Researcher: The target is an RNA 2',3'-cyclic phosphodiesterase from the TACK group: MSIRCFVSFDIEDPMVRTKVEFLQKELLLTHADLRLVNPKAIHLTLLFLGDVEEPLTKEICKVLRGRELASKKIRLEGLGLFPSASRPSVVWLGITYGTEELNAAADRVASLLKPFGFAPDERGFQAHVTIARVKSGRNRERLVEKVRELSKEPIGEVTTSPARLKKSILTPKGPVYETLCEAEQ

The starting binder is a nanobody: QVQLQESGGGLVQTGGSLRLSCKASGRTFRLYTMAWSRQAPGKQREFVASIDPDDDSTYYSGSVKGRFTVSRDNAKETVYLQMNDLKPEDSAVYYCAATRGAFFGPYNAQYAYWGRGTQVTVSS

Computed backbone of the complex, before any changes:
């Protein structure tokens, strides 16, 4: 039985979640074709694992440890678009403080999980927090301009969870996440 | 991993022109947004220009729009900044940077890779 997994720092701060909700409502006013991330499920992914055999998840949890994987103090600031402003598919929050520590955490996870056959994205790690996915080109220009305007809004500093192994369950209303384990210090 | 090296800075008179180059090496250059920023003494580093990886769309700060042009050559893994009609307030260390996607927040913290910078000095 395989399950879809990733490793992340979770963002559980109520004030940041409320700010995300505000940003998402403003994005909807563009009438772009968006699928919003549940504000209660926002996170910073360190490594996507894809489909993982369920027994293997227990082995991954045993090795997920180290000081690099402890909670991080970060500042969320600014908005971005992947892969580009001309072809937006993901709207995300940027990180303006704590990036060196997040890079180190991503490197640690990649190193720990390499023996299991997991590899990082070829484009390299870039810390971000996804808040919406763009489903079509509808009102693309309005969306991009709104993202630029909203990038001036303050978001906040937050202390994340420690790194966690997450299970992703697809539902008709979007993905739901379950924590399989939390990294030991 | 992307490594960045700027060149082309120097001393130039007001109204003059310079062309900066930034040679990148490492992973897949063509997948990154390439950007230029600058920092004058006593000031915060500020965004100058960027060029997207997909269709080479460009974006400029208001202070340089119409005077500066960013371009890229994926085969040479190089990004350029053509600076025309230079003014004394353009004097700064110019930095090349790389990141995924388009980012509209404070420039200094989100870009994953930075060059060491090249000095541009515009005299009266």

Where do they meet?

Modeller: The binder's CDR3 lies across target strands bearing Leu79, Leu81 and Trp92, reaching a helix at Val147 and Arg148. CDR1 meets the target loop around Arg123, and CDR2 the loop around Ser84. Numbering is sequential along each chain, not an antibody scheme. All structures and binding changes here are computed by a model, not measured.

Researcher: Each step alters the best design so far, the template. What about Arg27 to Ser, Tyr32 to Thr, Pro53 to Asn and Gln110 to Glu together?

Modeller: That ranks far lower, so the start remains the template. Binder Arg27, Tyr32 and Gln110 originally hydrogen-bond to the target backbone, while Pro53 grazes target Pro83. The variant cannot be placed reliably, and no single substitution can be blamed.

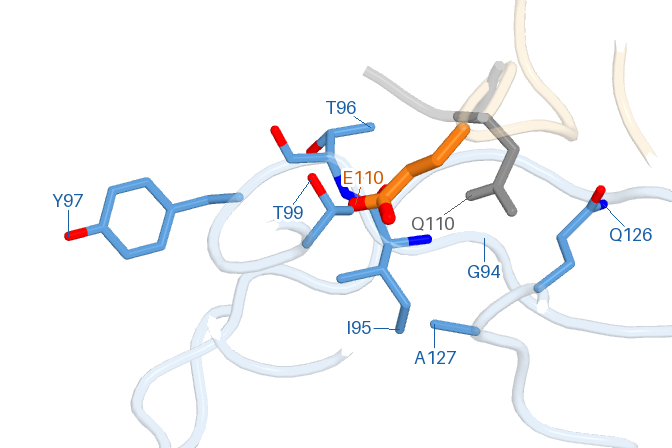
Gln110 to Glu is overlaid on the template's pose near target Ile95 and Ala127, with the old side chain gray, the new orange and target residues blue. In every panel, a dashed line is a polar contact in that particular model; a bond that most other predictions lack is treated as absent in the text.

Researcher: And Arg27 to Asn alone?

Modeller: It ranks about level and is not kept. This CDR1 position loses its hydrogen bond to the backbone of target Glu122, which therefore seems dispensable.

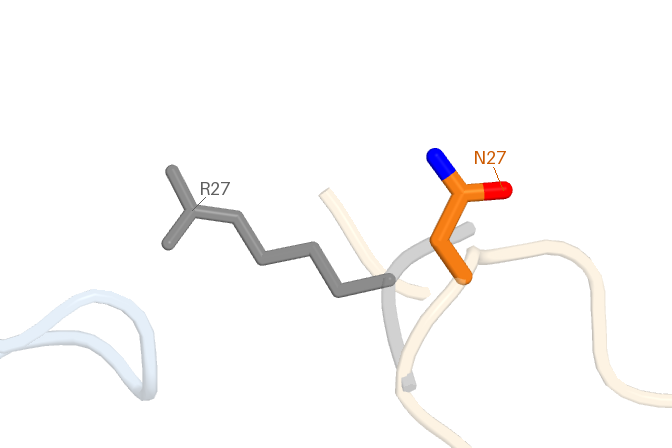
Arg27 to Asn is shown with the old binder overlaid on the new pose and no target residue close enough to draw.

Researcher: Gly101 to Arg, in CDR3?

Modeller: It comes out far behind in the prediction and is dropped. The glycine lightly touches target Leu81, Phe82 and Pro83. Arginine may not fit there, though no dependable pose confirms this.

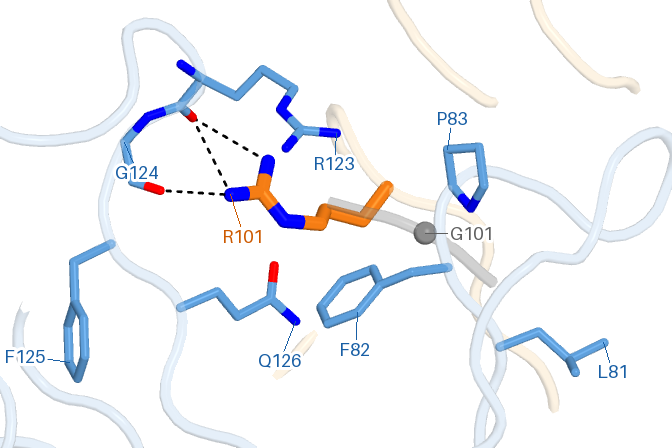
Gly101 to Arg is shown beside target Leu81, Phe82 and Pro83.

Researcher: Next door, Arg100 to Asp?

Modeller: Binding becomes far less likely, by the model, so arginine stays. It rests against target Phe82 and Arg123, and its backbone bonds to target Gln126. Aspartate would relieve the like-charge pairing with Arg123, yet yields no trustworthy pose. The long side chain's packing may matter more than charge.

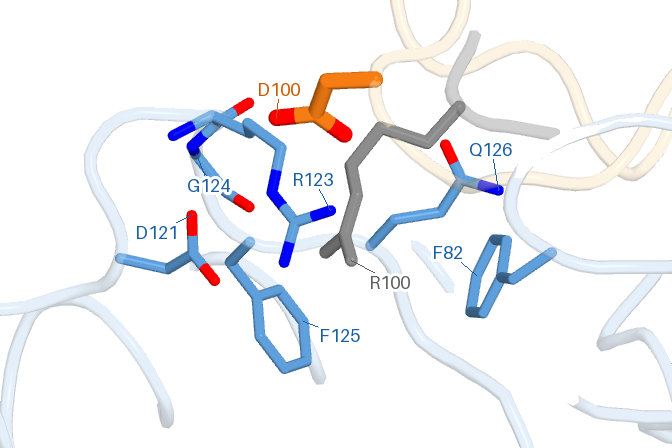
Arg100 to Asp is overlaid on the template's pose near target Phe82 and Arg123.

Researcher: What of Asp52 to Phe, Asp55 to Glu, Arg100 to Lys and Phe104 to Tyr?

Modeller: The set ranks lower and is discarded. In CDR2, Phe52 finds no stable partner, while Glu55 meets target Ala85. Lys100 loses the packing against target Phe82 and Arg123, and Tyr104 loses a backbone hydrogen bond to target Ser151. Either loss could contribute.

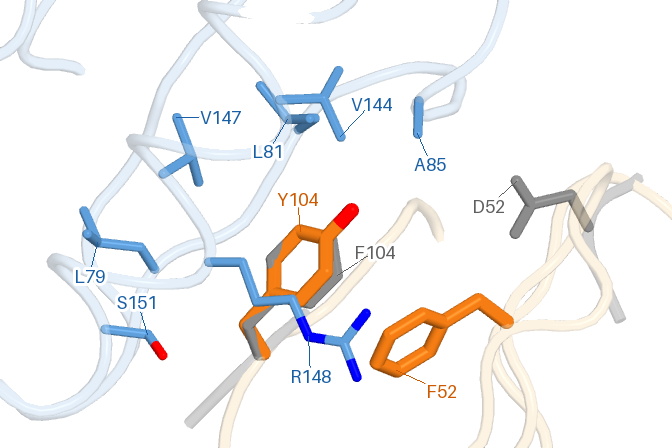
Phe104 to Tyr and Asp52 to Phe are shown with target Leu81, Ala85 and Val147.

Researcher: Asp54 to Ser?

Modeller: This ranks higher and becomes the template. The CDR2 aspartate gives up a hydrogen bond to target Ser84 and a salt bridge to target Arg87, and serine only brushes target Ser86. Other contacts rearrange, with binder Ala102 reaching target Ser84 and binder Tyr107 reaching target Glu77 and Thr96. The local contacts don't explain the gain, but a smaller residue may let CDR3 settle better.

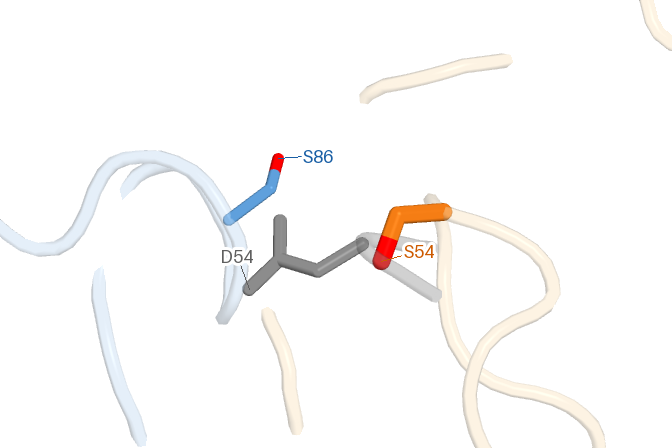
Asp54 to Ser is shown near target Ser86, with the old binder overlaid on the new pose.

Researcher: Back in CDR3, Phe103 to Ser?

Modeller: It falls behind in the prediction, so phenylalanine stays. The ring lies against target Gly78, Leu79 and Trp92, a largely nonpolar surface that serine is probably too small to cover. Binder Phe104 also loses its backbone bond to target Leu79.

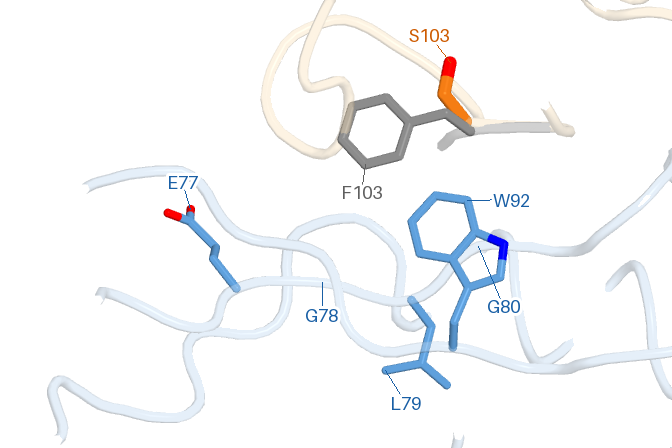
Phe103 to Ser is shown with target Gly78, Leu79 and Trp92.

Researcher: Gln110 to Arg?

Modeller: That ranks far lower and is set aside. This CDR3 glutamine hydrogen-bonds to the backbone of target Ile95, whereas the variant has no reliable placement. A long, charged side chain may suit this strand surface poorly.

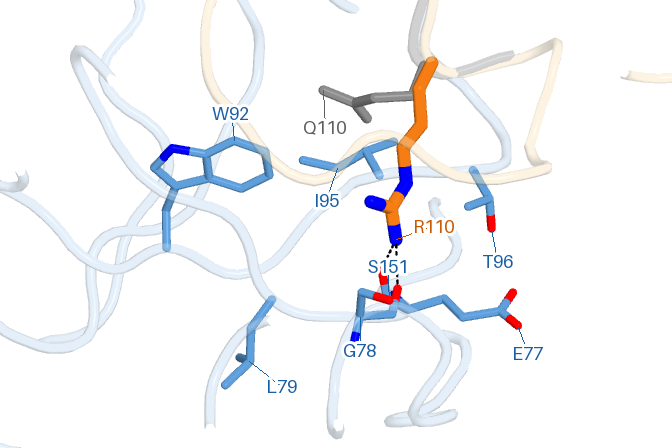
Gln110 to Arg is shown with target Trp92, Ile95 and Thr96.

Researcher: And Gln110 to Phe?

Modeller: It is more likely to bind, by the model, and is carried forward. The hydrogen bond gives way to packing across target Trp92, Gly94, Ile95 and Thr96, suggesting that this patch suits a flat, nonpolar ring. Binder Tyr113 gains a bond to the backbone of target Arg123, although binder Phe103 and Phe104 lose contacts with target Leu79.

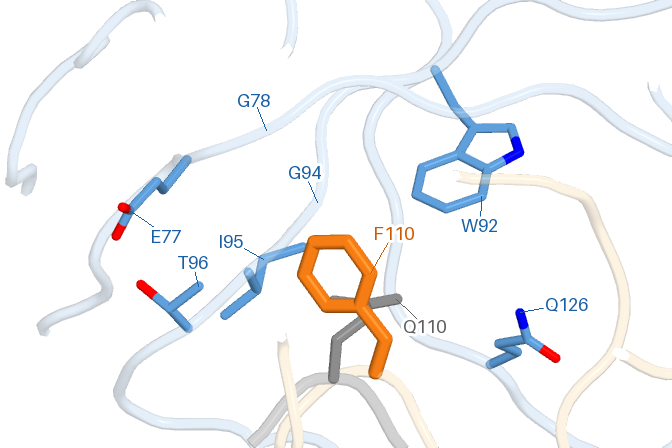
Gln110 to Phe is shown with target Trp92, Gly94, Ile95 and Thr96.

Researcher: How about Arg27 to Gly, Phe103 to Glu, Phe104 to Tyr and Phe110 to Asn?

Modeller: The prediction puts that far behind, and the template holds. No credible pose emerges. Removing both rings that touch target Trp92, at binder positions 103 and 110, is a plausible cause, but this step cannot separate the substitutions.

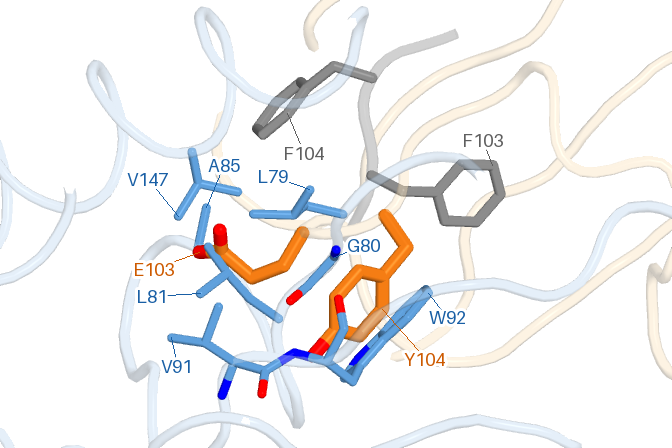
Phe104 to Tyr and Phe103 to Glu are overlaid on the template's pose near target Leu81, Trp92 and Val147.

Researcher: Leu31 to Gly, Tyr107 to Val, Ala109 to Pro and Tyr113 to Glu?

Modeller: Together they rank lower and are not adopted. In the template, Leu31 grazes target Pro83, Tyr107 and Ala109 both touch target Thr96, and Tyr113 bonds to target Arg123. None of the replacements holds a steady contact and the binder shifts, so the cost may be shared.

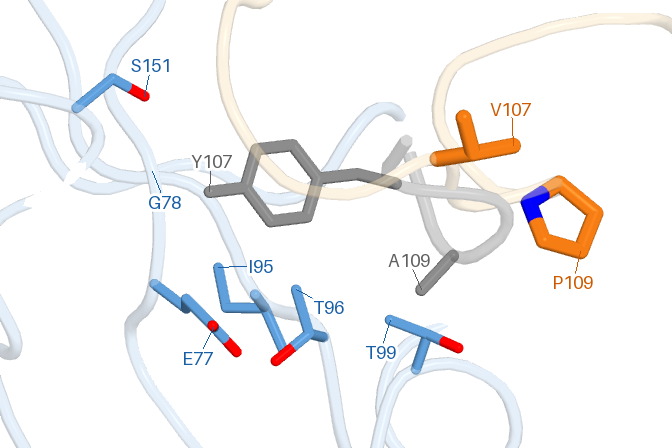
Tyr107 to Val and Ala109 to Pro are shown with target Glu77, Thr96 and Ser151.

Researcher: Ala102 to Ser?

Modeller: It comes out ahead in the prediction and joins the template. This CDR3 residue keeps its backbone pairing with target Leu81 and its packing against target Ser84 and Ala85. It adds a hydrogen bond to that alanine's backbone, so the benefit probably comes from gaining a hydroxyl with little extra bulk.

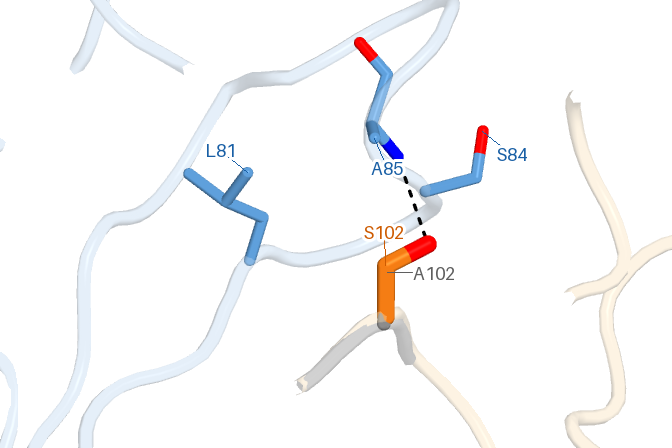
Ala102 to Ser is shown with target Leu81, Ser84 and Ala85.

Researcher: Leu31 to Tyr, Tyr59 to Ile, Phe104 to Trp and Gly105 to Ala?

Modeller: This combination ranks higher, and all four are kept. Trp104 retains the packing against target Val147 and Arg148 and extends it to Leu81, Ala85 and Val144. Tyr31 touches target Pro83 as leucine does, Ala105 newly skims target Ser151 and Lys152, and position 59 has no stable contact either way. The credit belongs to the group.

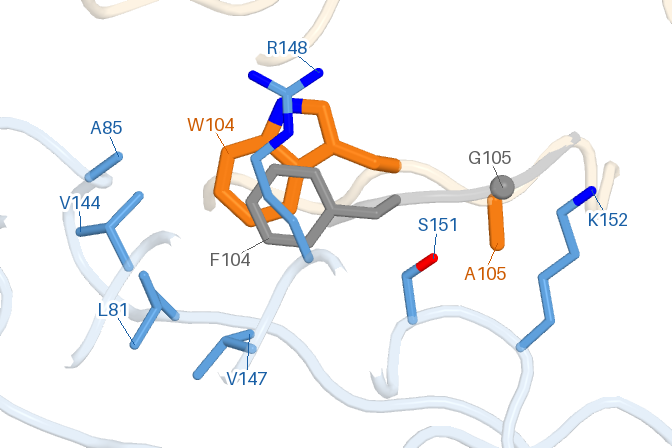
Phe104 to Trp and Gly105 to Ala are shown with target Val144, Val147, Arg148 and Ser151.

Researcher: Phe103 to Gly?

Modeller: By the model, it is far less likely to bind, so the ring stays. Packing against target Trp92 disappears, and binder Trp104 loses its backbone bond to target Ser151. Glycine may also loosen the loop.

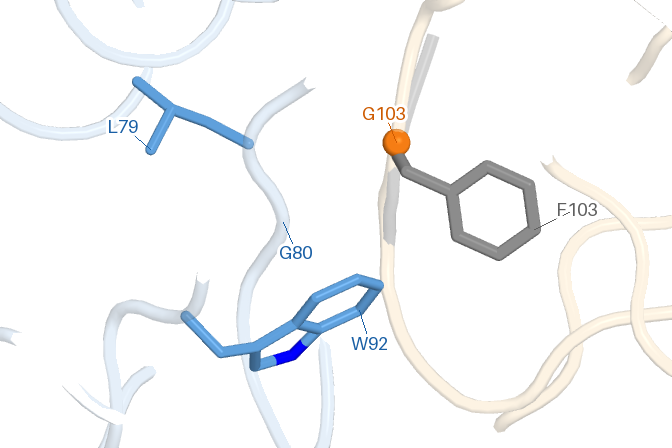
Phe103 to Gly is shown with target Leu79, Gly80 and Trp92.

Researcher: Trp104 to Phe?

Modeller: The two rank about the same, and the template keeps tryptophan. Phenylalanine loses target Leu81 and Ala85 but still covers Val144, Val147 and Arg148. The larger ring alone therefore seems not to explain the earlier group's gain.

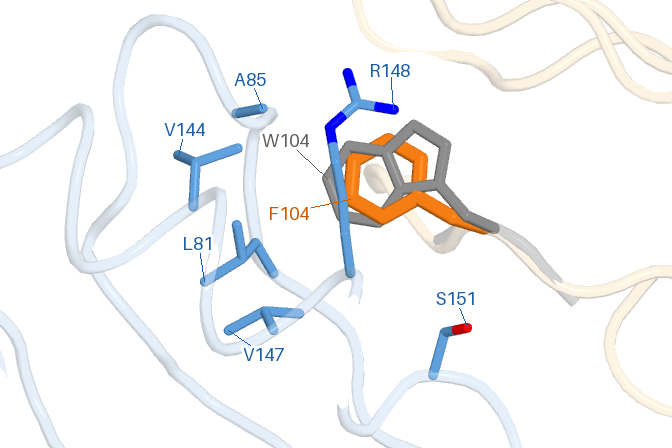
Trp104 to Phe is shown with target Leu81, Val144, Val147 and Arg148.

Researcher: Which design is best overall?

Modeller: The one carrying Leu31 to Tyr, Asp54 to Ser, Tyr59 to Ile, Ala102 to Ser, Phe104 to Trp, Gly105 to Ala and Gln110 to Phe. It ranks far higher than the start, with a confidently predicted interface: QVQLQESGGGLVQTGGSLRLSCKASGRTFRYYTMAWSRQAPGKQREFVASIDPSDDSTIYSGSVKGRFTVSRDNAKETVYLQMNDLKPEDSAVYYCAATRGSFWAPYNAFYAYWGRGTQVTVSS

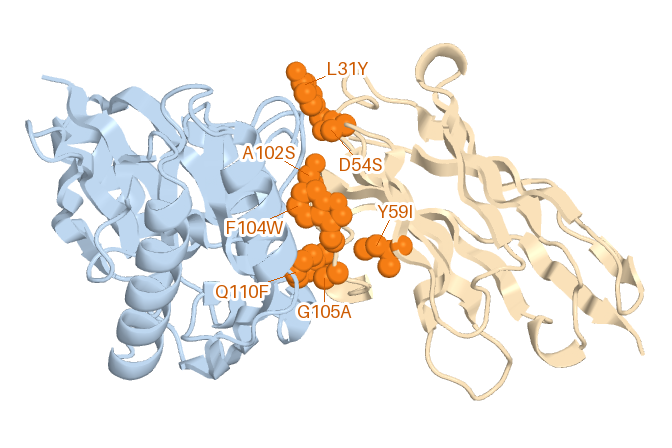
The final complex is shown with the target pale blue, the binder pale orange and side chains differing from the start as orange spheres.

Researcher: What does this target want from a binder?

Modeller: The predictions favor an interface carried by CDR3, with phenylalanines at binder positions 103 and 110 against target Trp92, and phenylalanine or tryptophan at 104 against the target helix. They favor small serines at 54 and 102 beside the target's Ser84 loop, arginine at 100 against target Phe82 and Arg123, and glycine at 101. Binder Tyr107 and Tyr113 may help, though that evidence comes from grouped substitutions.

They argue against shrinking position 103, placing arginine at 101 or 110, and choosing residues by charge pairing alone. Aspartate at 100 ranks far lower despite a nearby target arginine, and the salt bridge at 54 appears expendable.